# Shaping a nanobody against Synechocystis sll0451

The target is the UPF0039 protein sll0451 from Synechocystis sp.: MEINWSWQRFNDISGEAMHEMLALRQEVFVVEQGCLYLDADGLDKQSWHLFGRTNDQQLVAYARLNFPNTRYPEPSFGRVLTSKAIRGMGAGRKIVAACIQKSLREYPNLDLQISAQAHLTEFYAEFGFTKVGDPYDDHGIEHISMIFRVPPNG

The starting binder is a 118-residue nanobody: EVQLVESGGGLVQPGGSLTLSCAASGSDFEILYMAWYRQAPGKKRELVAGITSGLRTQYADSVKGRFTISRDNAKNSVYLQMNSLRAEDTAVYYCAVLLDDPSYEFHWGQGTLVTVSS

The two are predicted to dock like this:
């Protein structure tokens, strides 16, 4: 299955694409994962949005890269998801690589932070993220902060 | 398609030194990030060191102070100077790059074996 990827700013997202995005986020996080908190958390306006679409334009993959000084002083991505139809096909790895690429391109002097579910620590470590601090609870799911470090030039 | 050619692996005694090299070719895209990973038998692949096109570096805690990553942007090459080598550094070392391109993939070299043994 071929997936066509694009990045969009919030203001460039059509009403139809916005609906598809929120529907997919709700399907995965609220319905499938039982995340009982607001998915539209007020950060979408200050973010880059990654859309993965099939050739017939079905939205099947997504992530959100927050601007610096939005959730953290650093840029941060989250809302990483794939639809049921494409799970196990490696799209999650492409999403992570795309977010790192975007952050390095847009913010070459800033670290990239995530709040990872603790069971995904080894997955993100493969991309160069390292754990920061201790595990913590986030709405009933254990999380840990991880950082892809880009320290200042000396 | 980008091609990665690694070199510099071999057998070395504890406390010794090696320099690994990796040259990237075959792509018109900027290389945003270059890294060395390693995989010991029975273990998962782990980051050793990484370097951005702006020469910002990151290191695994286990190698800080002993290993130095550098890159030559003109040659699209990355180097790993490994000093004070220990038996636990024995692994296959892999070069990896992230291009500024739509592949959205890390690209990997074939690996070069480093053995630290008496």

The site spans a target helix running through K94 to R105, a patch around E122 to G128, and the C-terminal stretch from F148 onward. The nanobody's CDR3 loop lies along the helix, its framework meets the patch, and CDR2 reaches the C-terminal stretch. Numbering is sequential along each chain and follows no antibody scheme. All structures and binding effects here are model predictions, so experiments might show something different.

## The CDR2 flank and the target helix

The first mutant changes S to Y at position 53 and Q to R at position 58. Predicted affinity falls sharply, and the starting design stays. Neither residue at 53 holds a steady contact. Binder position 58 moves its hydrogen bond from the backbone of target R149 to that of G128, while binder L47 and R56 lose packing. These shifts do not clearly explain so large a drop.

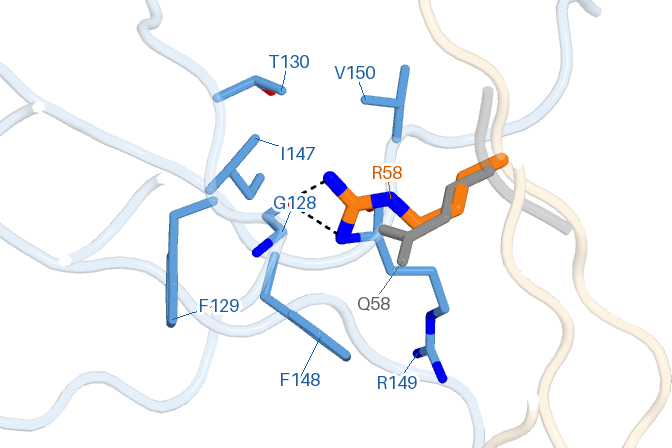
Q to R at position 58, with the old side chain gray, the new one orange and target residues, including G128, F148 and R149, blue. Throughout, dashed lines are the polar contacts of just the one model drawn; the discussion ignores those that don't recur across predictions.

Pairing Q to R at position 58 with Y to P at position 104 improves the modelled interface, and both substitutions are kept. Binder R58 again bonds to the backbone of target G128. The tyrosine lay against target W5, K94, A98 and Q101, whereas proline sits against W5, A97 and A98. Its compact, rigid ring may suit this alanine-lined face, though the pair shares the credit.

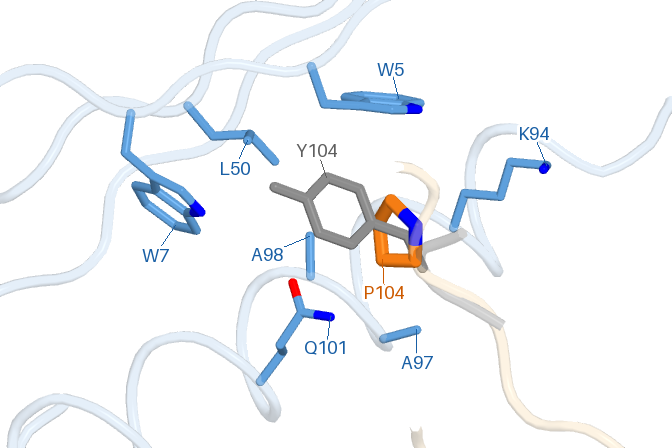
Y to P at position 104, near target W5, K94, A97, A98 and Q101.

Next come S to Y at position 53 and G to V at position 54. The predicted effect is slightly positive, making this the best design so far. Neither original residue had a lasting contact. Now both rest on target P108, and the tyrosine hydrogen-bonds to the backbone of target L104. Covering the nonpolar proline ring plausibly helps.

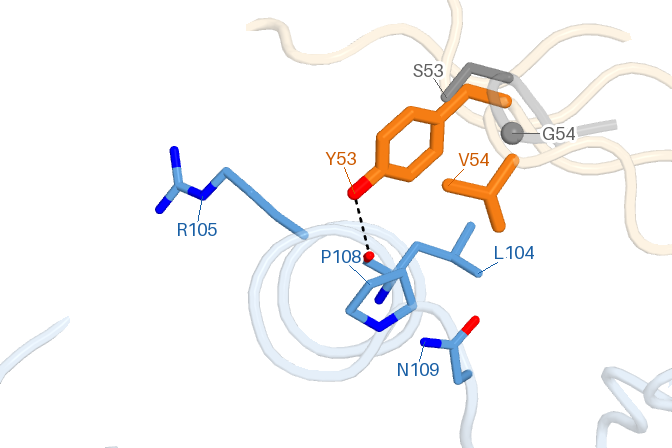
S to Y at position 53 and G to V at position 54, beside target L104, R105, P108 and N109.

With R to Q at position 58 alone, predicted affinity rises slightly, and the reversion carries forward. Arginine's contacts with target G128 and P151 give way to the original hydrogen bond to the backbone of target R149. A neutral amide may sit a little more comfortably beside that positively charged residue.

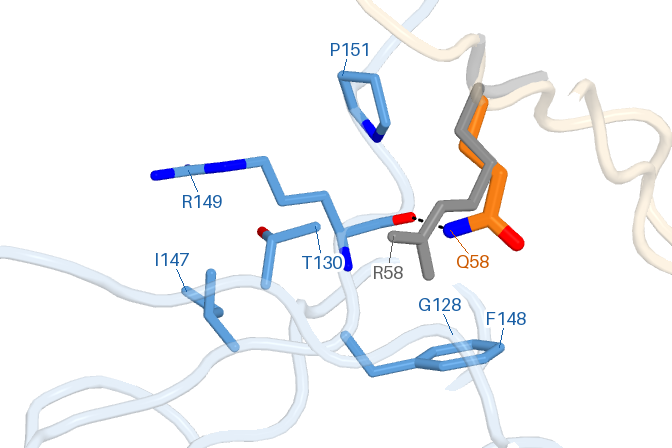
R to Q at position 58, with target G128, F148, R149 and P151.

## The CDR3 tip and the CDR2 edge

Changing P to G at position 102 and S to D at position 103 leaves predicted binding about the same, so neither is kept. Binder position 102 only grazes target W5 either way. The aspartate turns a hydrogen bond with target K94 into a salt bridge, but binder Q58 loses its backbone bond, and the gains and losses may cancel.

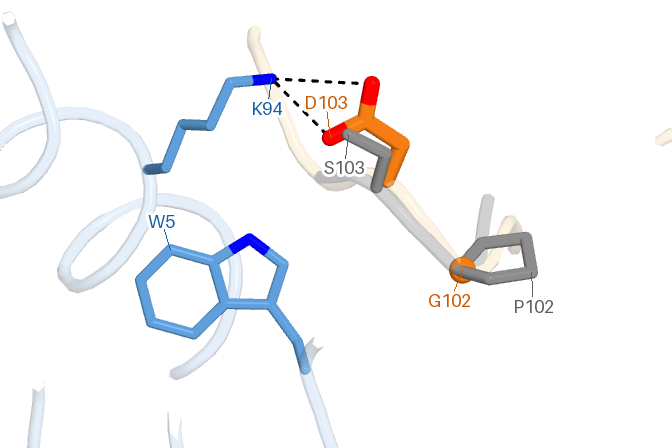
P to G at position 102 and S to D at position 103, with target W5 and K94.

Another mutant combines Q to R at position 58 with P to G at position 102. The predicted effect is neutral, and the best design so far stands. Arginine again trades the backbone of target R149 for that of G128, while glycine hardly reaches target W5. Any preference for glutamine at 58 therefore looks small.

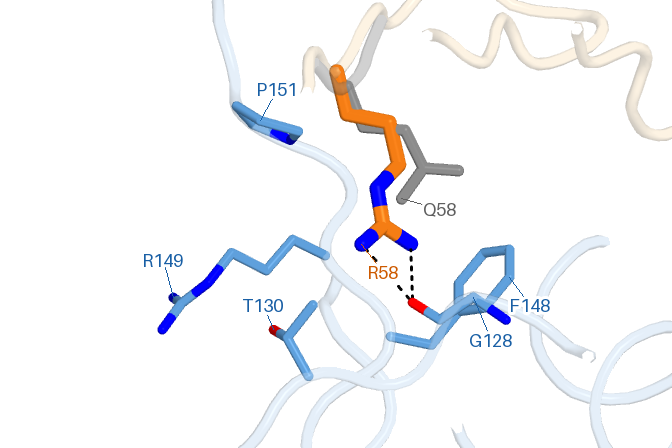
Q to R at position 58, among target G128, F148, R149 and P151.

With Y to S at position 53 and P to F at position 104, the modelled interface deteriorates, and the pair is dropped. Serine gives up the contacts with target L104 and P108. Phenylalanine lies much as the original tyrosine did, reaching target K94 and Q101 but missing A97. Either substitution could account for the decline.

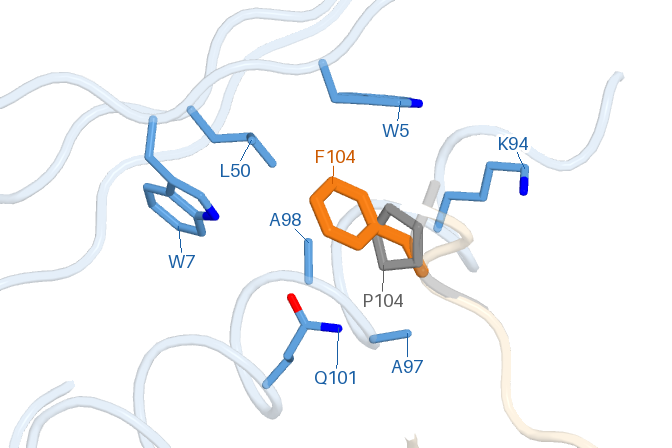
P to F at position 104, near target W5, K94, A97, A98 and Q101.

## Contacts across the three loops

The next mutant has R to V at position 56 and D to Q at position 100. Predicted binding is greatly reduced, and neither is retained. Binder R56 had hydrogen-bonded to target N109 and the P151 backbone while lying along V150 and P152. Binder D100 had a salt bridge with target R105. The mutant cannot be placed reliably, so the loss of these polar links is only a likely explanation.

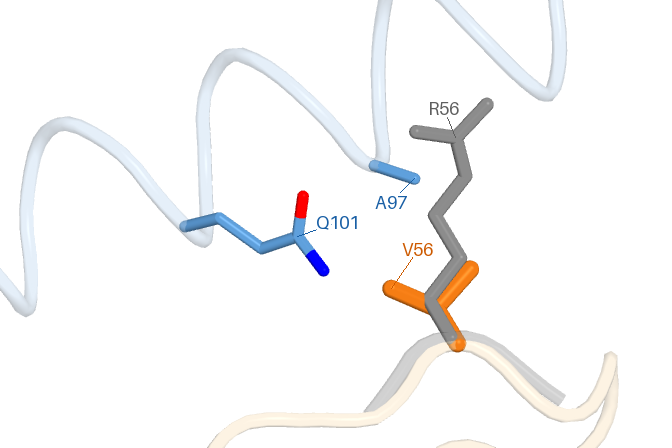
R to V at position 56, with the previous binder overlaid on the new pose and target A97 and Q101 drawn.

After Y to K at position 33 and D to P at position 101, predicted affinity falls steeply, and the mutant is set aside. Its binding geometry is also uncertain. Previously, binder Y33 rested on target F148, and the backbone of binder D101 bonded to target Q101. Lysine would replace an aromatic contact with a charge, and proline could distort that backbone link.

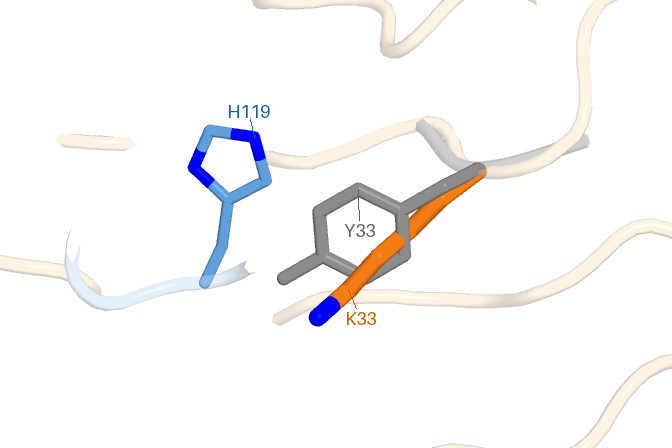
Y to K at position 33, with the previous binder overlaid on the new pose and target H119 drawn.

## Around target P108 and K94

For Y to W at position 53 with L to F at position 55, the predicted effect is positive, and both join the best design so far. Tryptophan preserves the bond to the backbone of target L104 and the packing against P108, and binder T52 now meets target L104 too. Position 55 merely brushes the target's tail before and after. The larger ring at 53 may settle the loop, but it is not tested alone.

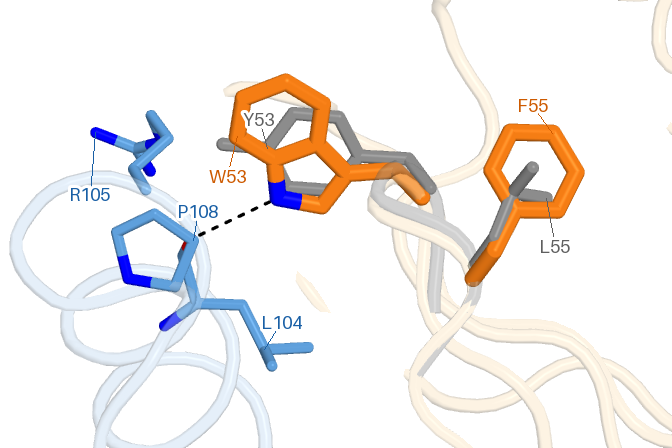
Y to W at position 53 and L to F at position 55, with target L104, R105 and P108.

Substituting P to F at position 102 and E to Q at position 105 makes the modelled interface deteriorate badly, so both are discarded. Position 102 stays marginal, but neutral glutamine cannot keep the salt bridge between binder E105 and target K94. That loss is a plausible cause, although binder R56 also loses contacts with target N109 and V150.

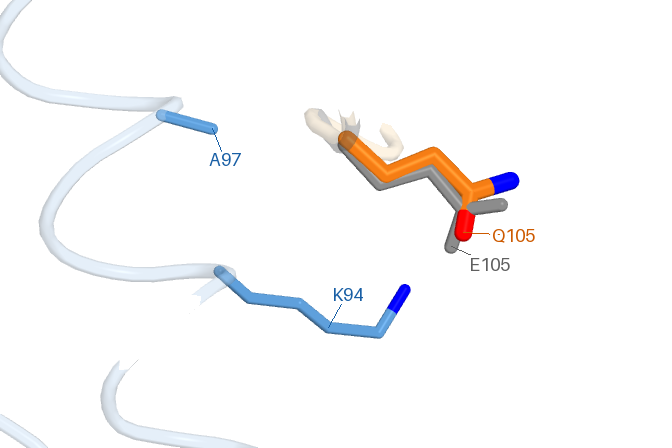
E to Q at position 105, beside target K94 and A97.

Then come T to V at position 52 and R to W at position 56. The predicted effect is strongly negative, and neither carries forward. Valine touches target L104 and V150 as threonine did. Tryptophan still covers the target's tail but lacks arginine's hydrogen bonds to N109 and V150, and binder W53 loses its hold on target L104 and P108. Bulk appears to be a poor replacement for that polar network.

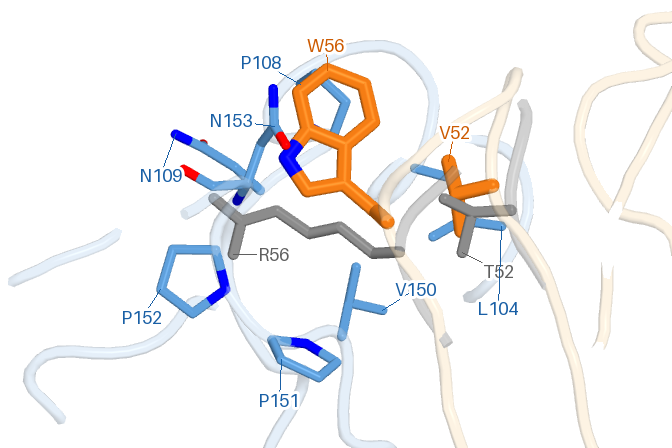
T to V at position 52 and R to W at position 56, with target L104, P108, N109 and V150 to N153.

## Near target W5 and the tail

With P to R at position 102 and P to Y at position 104, predicted binding is much reduced, and both prolines stay. No dependable arrangement of the complex emerges. Tyrosine may spoil the fit of binder P104 against target W5, A97 and A98, or arginine may be unwelcome near the target's basic helix residues.

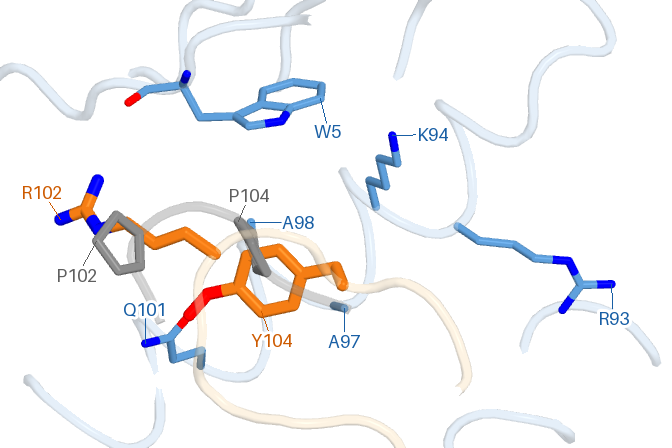
P to R at position 102 and P to Y at position 104, near target W5, R93, K94, A97 and A98.

A mutant with F to L at position 55 and P to S at position 102 leaves predicted binding essentially unchanged and is not adopted. Both positions only skim the target, before and after. This suggests that binder W53 contributed more than F55 when they arrived together.

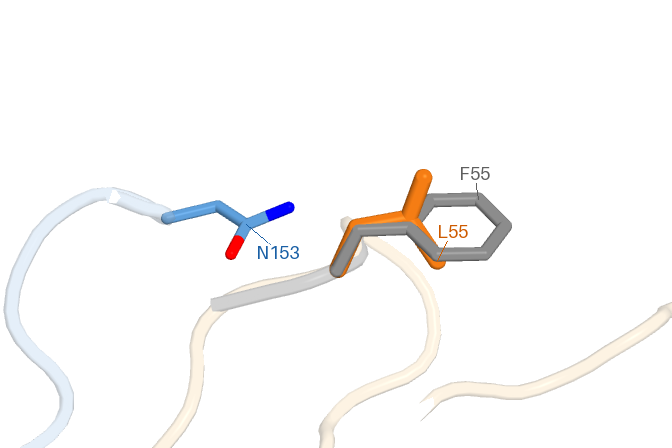
F to L at position 55, beside target N153.

## What this target wants

The best design overall carries S to W at position 53, G to V at position 54, L to F at position 55 and Y to P at position 104. Its predicted binding is greatly improved over the start, and its interface is modelled with confidence.

Its sequence is: EVQLVESGGGLVQPGGSLTLSCAASGSDFEILYMAWYRQAPGKKRELVAGITWVFRTQYADSVKGRFTISRDNAKNSVYLQMNSLRAEDTAVYYCAVLLDDPSPEFHWGQGTLVTVSS

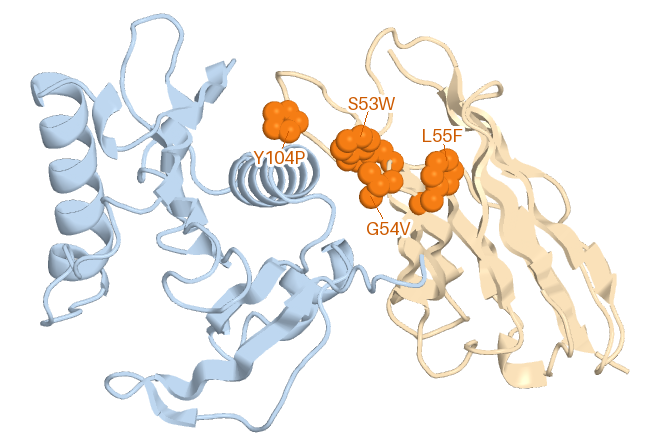
The whole complex, with the target pale blue, the binder pale orange and side chains that differ from the start as orange spheres.

In CDR2, the predictions favor a large aromatic at binder position 53 and valine at 54 over target P108, with arginine at 56 bonding to target N109 and the tail. Glutamine has at most a slight edge at 58. In CDR3, they favor compact proline at 104 and acidic residues at 100 and 105, facing target R105 and K94 respectively. Binder Y33, L98 and F106 supply nonpolar packing, while framework Y37 and K44 hold target E126 and E122.

Binder position 55 accepts leucine or phenylalanine, and 102 accepts proline, glycine or serine. The predictions argue against bulky residues at 102, aromatics at 104, lysine at 33, proline at 101, and removing the charge at 56, 100 or 105. Each of those warnings comes from paired substitutions, so the blame for any single one remains an inference.